A binder for this site on the phage head closure protein from Staphylococcus had to satisfy several kinds of chemistry at once. Aromatic rings offered nonpolar surface, arginines carried positive charge, and a loop presented backbone groups that would need new hydrogen-bond partners if water were displaced.

The target sequence was: MAYHFNNRIKIVERVSSGPMPNSYEEKIIAEPWADIKTIQGNEYLGSGFKASEIPIRFIIRYREGINSKQRIKWKDLDFNIESVQNDNGLNRTLTIYGKAYK

The starting design, a 76-residue minibinder, was: SFPPIDEAMDLLLKMKPGSYRFEDKDGNTMFIDKNGDPMATLNGKVFNLALVVPASELMKILDRLAEEFVREVRSQ

All structures and effects here were computed rather than measured, with each outcome resting on how a predicted interface was rated.

The binder reached the target mainly through its first helix, which lay against target Arg8, Trp33 and Arg61, and a loop around positions 49 to 53, which met target Tyr3, Phe5, Arg61 and Arg92. Each step altered the running best and was compared with it.

Step 1, Leu49Val, was computed to be neutral and was not kept. This binder loop residue hydrogen-bonded to target Arg61 through its backbone, and the shorter valine preserved that bond.

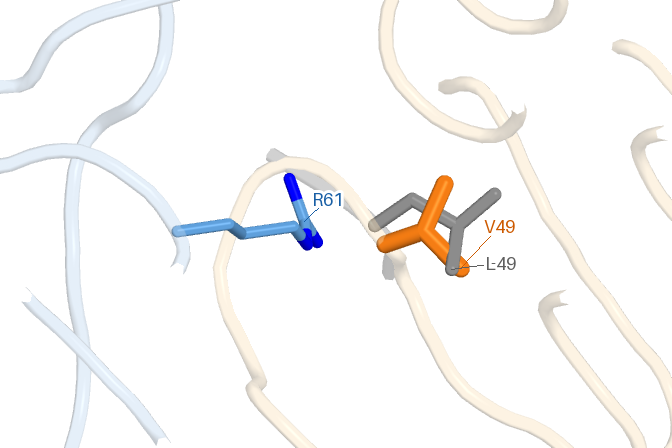
Leu49Val is shown beside target Arg61, with the old side chain gray, the new one orange and the target blue. The close-ups each come from a single predicted structure, whose polar contacts are dashed; the text goes by what most predictions agree on, which may be fewer bonds.

Phe2Thr, in step 2, also made no appreciable computed difference and was left behind. The phenylalanine, in the binder's opening loop, had rested against target Ile29 and Ala30, whereas the small, polar threonine could not be placed reliably.

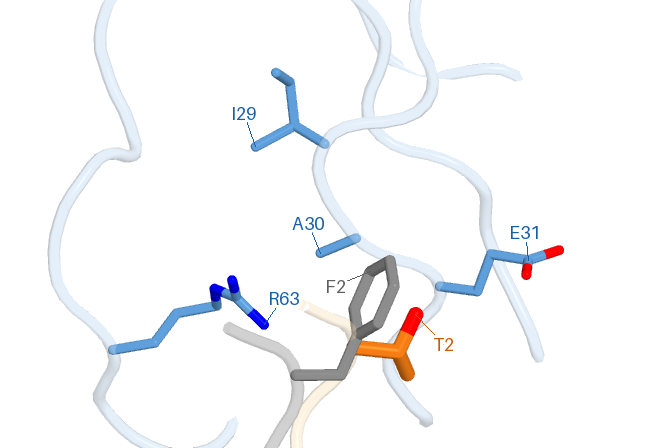
Phe2Thr appears with target Ile29, Ala30, Glu31 and Arg63.

Step 3 tried Phe2Tyr, again neutral in the computation, so Phe2 stayed. Tyrosine lay against target Ala30 and Glu31 instead of Ile29 and Ala30. Since both a small side chain and another ring were tolerated, the original contact probably contributed little.

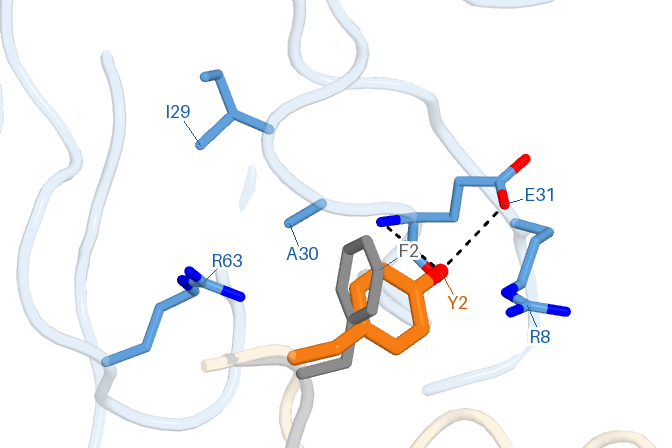
Phe2Tyr is drawn with target Arg8, Ile29, Ala30, Glu31 and Arg63.

In step 4, Ala50Ser and Val53Pro together were computed to be unfavorable and were dropped. Binder Ala50 had shared a backbone-to-backbone hydrogen bond with target Phe5, while Val53 had nestled against target Tyr3, Phe5 and Arg92, its backbone bonding to that arginine. Neither replacement had a dependable position. Proline's rigid ring may have distorted the loop, but the serine could also have been responsible.

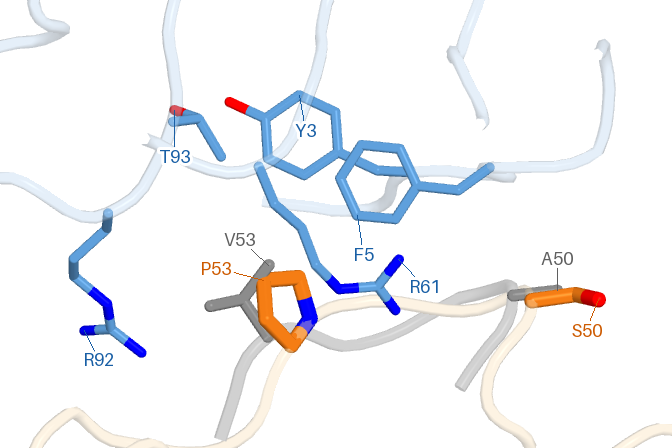
Ala50Ser and Val53Pro are shown among target Tyr3, Phe5, Arg61, Arg92 and Thr93.

Step 5 paired Phe2Ile with Met9Phe, and the computed effect was unfavorable, so neither was retained. Met9, on the first helix, had leaned on target Trp33, and the placement of both new residues was uncertain. Given the earlier tolerance at position 2, suspicion fell on exchanging flexible methionine for a rigid ring, though that change was not tested alone.

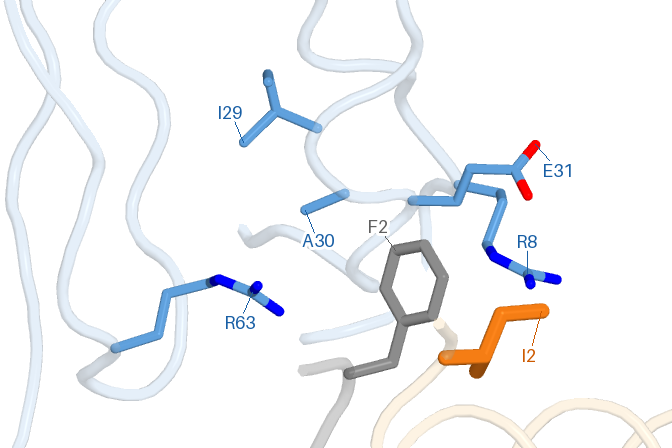
Phe2Ile is seen with target Arg8, Ile29, Ala30, Glu31 and Arg63.

Val53Met, step 6, was computed to leave matters about level, and valine remained. The longer methionine still touched target Tyr3, Phe5 and Arg92 and also reached Arg61 and Thr93. However, the backbone hydrogen bonds from binder position 53 to Arg92 and from binder Val52 to Arg61 disappeared. Wider packing may have been offset by those losses.

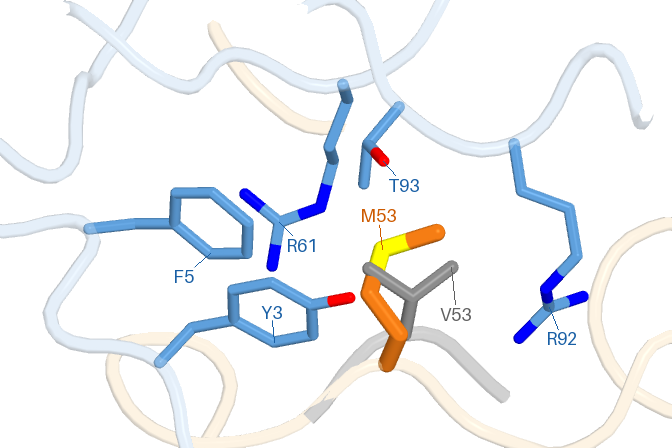
Target Tyr3, Phe5, Arg61, Arg92 and Thr93 accompany Val53Met.

Step 7, Asp10Glu, was computed to be favorable and became the running best. The aspartate on the first helix had lain against target Arg8 and formed a salt bridge with it. Glutamate kept the bridge but packed against target Trp33. Its extra methylene group plausibly let one side chain serve both the charged residue and the aromatic one.

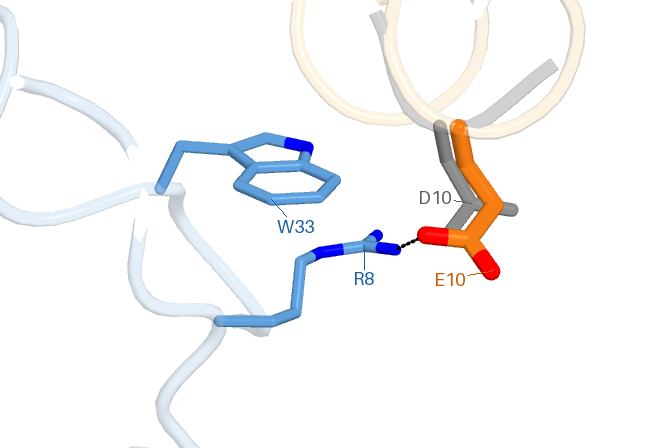
Asp10Glu is shown with target Arg8 and Trp33.

For Val52Asn in step 8, the computed result was strongly unfavorable, and the change was discarded. Binder Val52 had hydrogen-bonded through its backbone to target Arg61, and asparagine had no trustworthy placement. That contact did not explain so large an effect, although the branched, nonpolar valine may have helped hold the loop in shape.

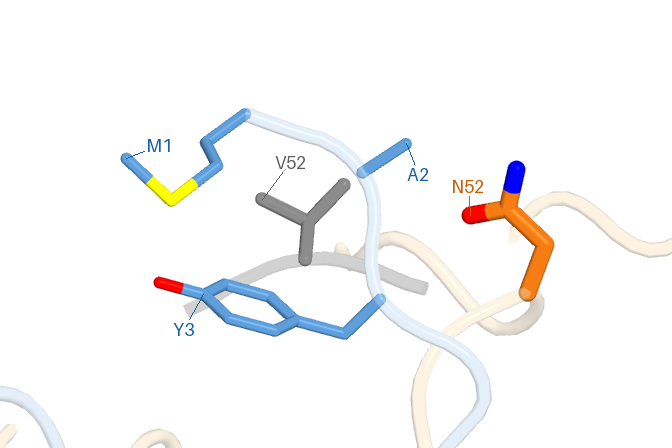
Val52Asn is overlaid on the earlier design's pose, with target Met1, Ala2 and Tyr3.

Step 9 combined Ile5Thr and Met9Tyr, a pair computed to be highly unfavorable and not carried forward. These helix residues had covered parts of target Arg61 and Trp33, respectively, and their replacements could not be located with confidence. Both changes put hydroxyl groups where nonpolar side chains had been, which may have spoiled the packing, but their effects could not be separated.

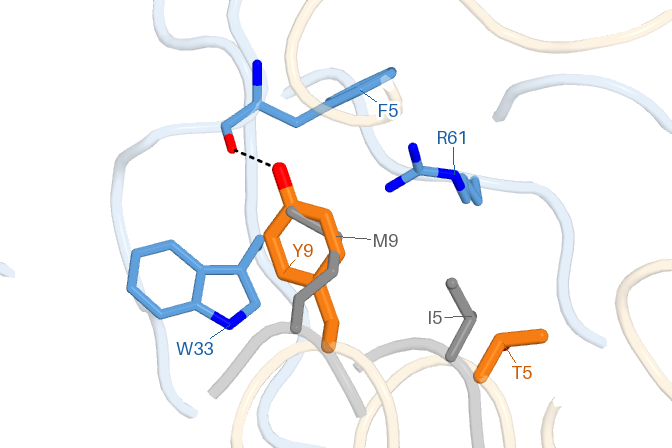
Ile5Thr and Met9Tyr appear alongside target Phe5, Trp33 and Arg61.

Pro54Gln was computed to be unfavorable in step 10, so the proline stayed. In the running best its backbone hydrogen-bonded to target Arg92, while the glutamine's position was unresolved. Proline restricts backbone rotation and may have held this part of the binder's loop ready for that bond.

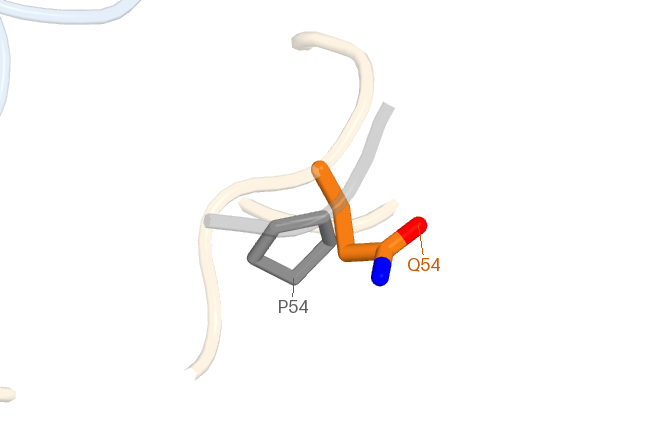
Pro54Gln is shown with no target residue near enough to draw.

Step 11 introduced Glu10Lys, which was computed to be strongly unfavorable and was rejected. Glutamate had paired with target Arg8 and touched Trp33, and no reliable arrangement emerged for lysine. A positive charge facing the arginine would replace attraction with repulsion, a likely reason why both acids fared better here.

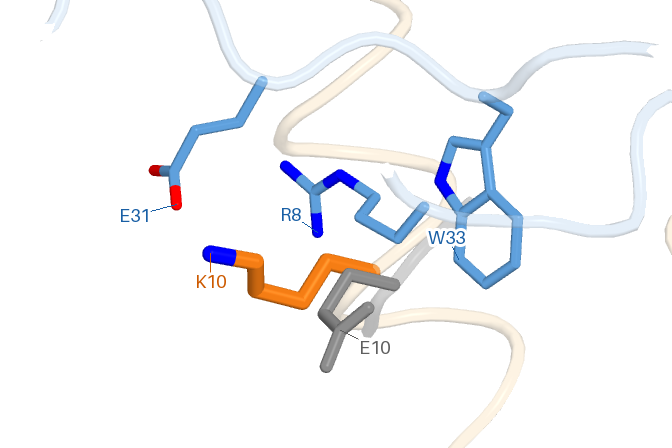
Glu10Lys is superimposed on the earlier design's pose, with target Arg8, Glu31 and Trp33.

With Leu51Gln, step 12 gave a favorable computed result and a new running best. Both residues made the same backbone-to-backbone hydrogen bond from the binder's loop to target Tyr3, so the contacts did not account for the gain.

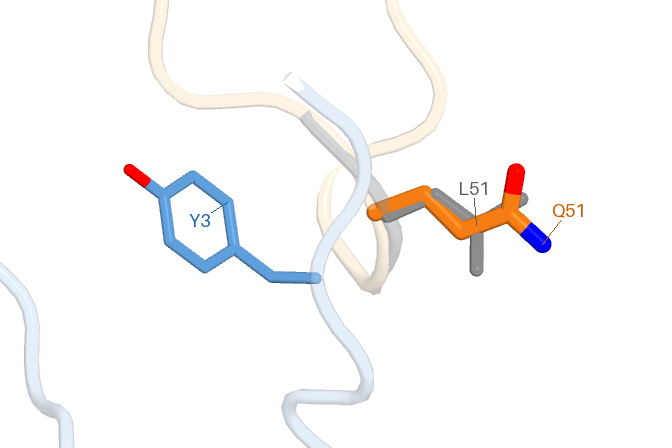
Leu51Gln is drawn next to target Tyr3.

Met9Val and Gln51Trp, made together in step 13, were computed to be very unfavorable and were set aside. Binder Met9 had contacted target Trp33 and Gln51 had bonded to the backbone of target Tyr3, but neither successor was placed securely. Valine is shorter than methionine and less suited to helices, and tryptophan is far bulkier than glutamine, so either could have done harm.

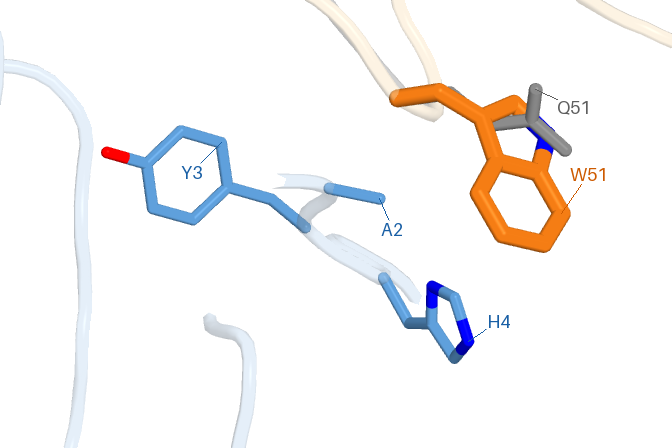
Gln51Trp is pictured with target Ala2, Tyr3 and His4.

Step 14, Val53Glu, had a large unfavorable computed effect and was not adopted. Valine's contacts with target Tyr3, Phe5 and Arg92 gave way to an uncertain placement. Despite the nearby arginine, the cost of stripping water from a carboxylate beside two aromatic rings probably dominated. That reading also fitted the tolerance for nonpolar methionine.

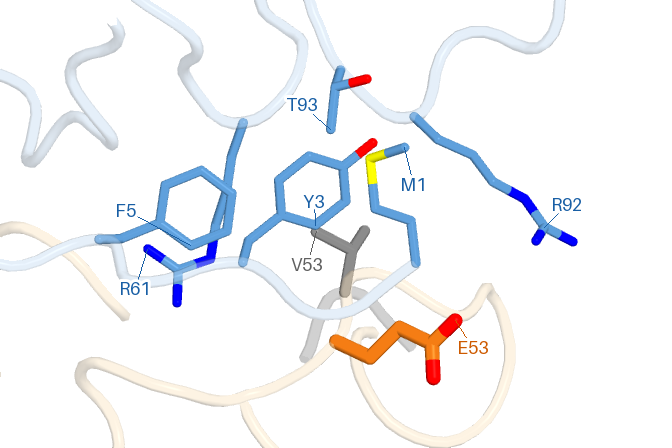
Val53Glu is shown amid target Met1, Tyr3, Phe5, Arg61, Arg92 and Thr93.

In step 15, Ala55Ser with Met59Gln was computed to be favorable, and both entered the running best. Binder loop position 55 only grazed target Arg92 before and after, and position 59, on the second helix, had no persistent target contact in either form. Both changes added polarity, but the contacts revealed neither why the pair helped nor which member mattered.

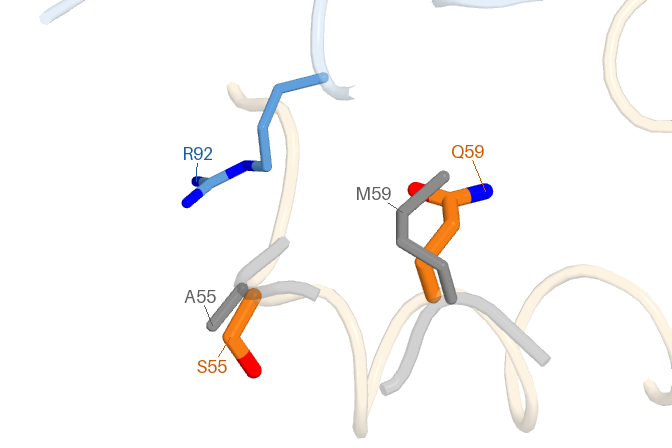
Ala55Ser and Met59Gln appear with target Arg92.

Pro3Asp, step 16, was favorable by computation and was carried forward. Binder Pro3 had touched target Arg63 in the starting design but by now had no consistent partner, and aspartate merely brushed that arginine. Elsewhere, binder Glu7 gained a salt bridge to target Arg8 while coming near the like-charged target Glu31. The benefit may therefore have been indirect, through a small adjustment at the start of the helix.

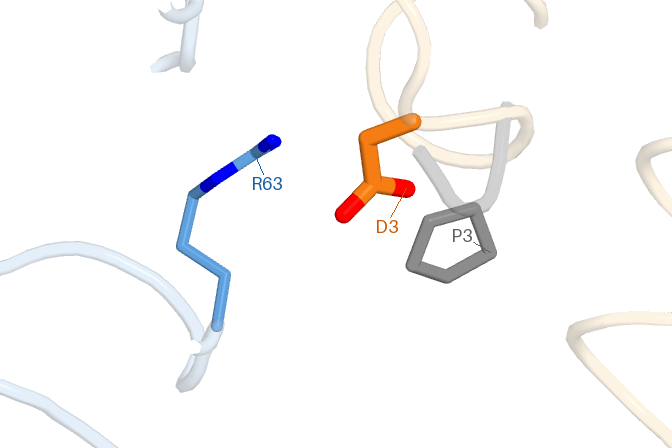
Pro3Asp is displayed beside target Arg63.

Step 17 joined Glu10Trp with Val52Gln and was computed to be strongly unfavorable, leaving the running best in place. Tryptophan lay against target Arg8 without the former salt bridge or Trp33 contact, and glutamine touched target Phe5 without the backbone bond to Arg61. Binder Glu7 lost both its bridge to Arg8 and its proximity to Glu31. Binder Asp6 lost its hydrogen bond to the Trp33 backbone but gained a salt bridge with Arg61, and binder Gln51 gained packing and a hydrogen bond with target His4. The new contacts apparently could not make up for the old, though neither change could be blamed alone.

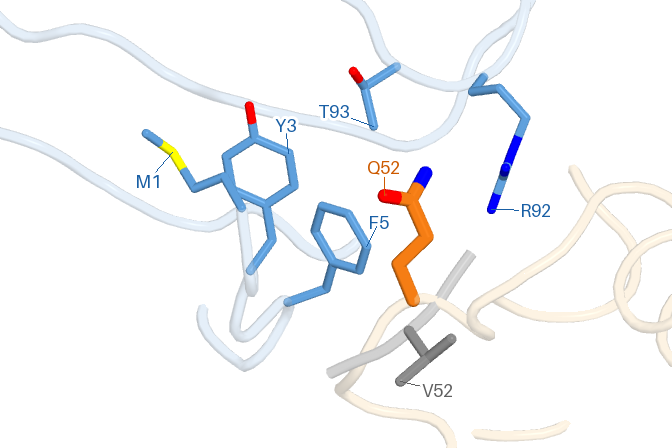
Val52Gln is shown with target Met1, Tyr3, Phe5, Arg92 and Thr93.

The overall best was the design from step 16, carrying Pro3Asp, Asp10Glu, Leu51Gln, Ala55Ser and Met59Gln. It was computed to be far more favorable than the start, and its interface was predicted with confidence.

Its sequence was: SFDPIDEAMELLLKMKPGSYRFEDKDGNTMFIDKNGDPMATLNGKVFNLAQVVPSSELQKILDRLAEEFVREVRSQ

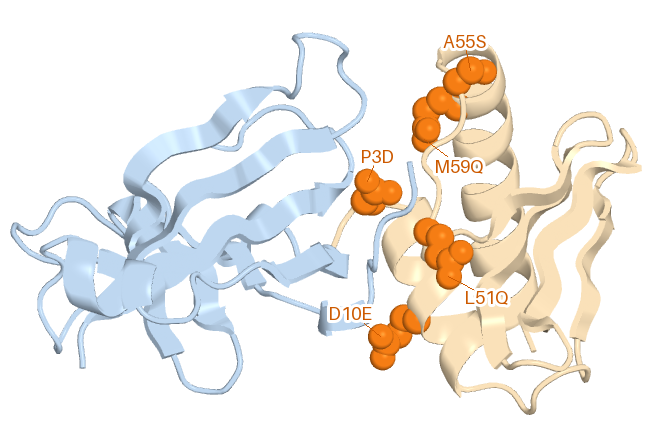
The whole final complex is shown with the target pale blue, the binder pale orange and the side chains that differ from the start as orange spheres.

The predictions favored a first helix combining acidic and nonpolar side chains. Binder Glu7 and Glu10 paired with target Arg8, Asp6 hydrogen-bonded to target Trp33, Met9, Glu10 and Leu13 covered that tryptophan, and Ile5 rested on target Arg61. Position 10 did best with the longer acid and poorly with a positive charge. Every variant lacking Met9 fared worse, although each carried a second change.

In the binder's loop, the predictions favored keeping the backbone hydrogen bonds from positions 49 to 54 to target Tyr3, Phe5, Arg61 and Arg92. That meant valine at 52, a nonpolar valine or methionine at 53 and proline at 54, while avoiding side-chain amides at 52 or 54 and an acid at 53. Positions 2 and 49 tolerated the single changes tried, and the favored polar additions came at 3, 51 and the pair 55 and 59, where the side chains made little direct contact with the target.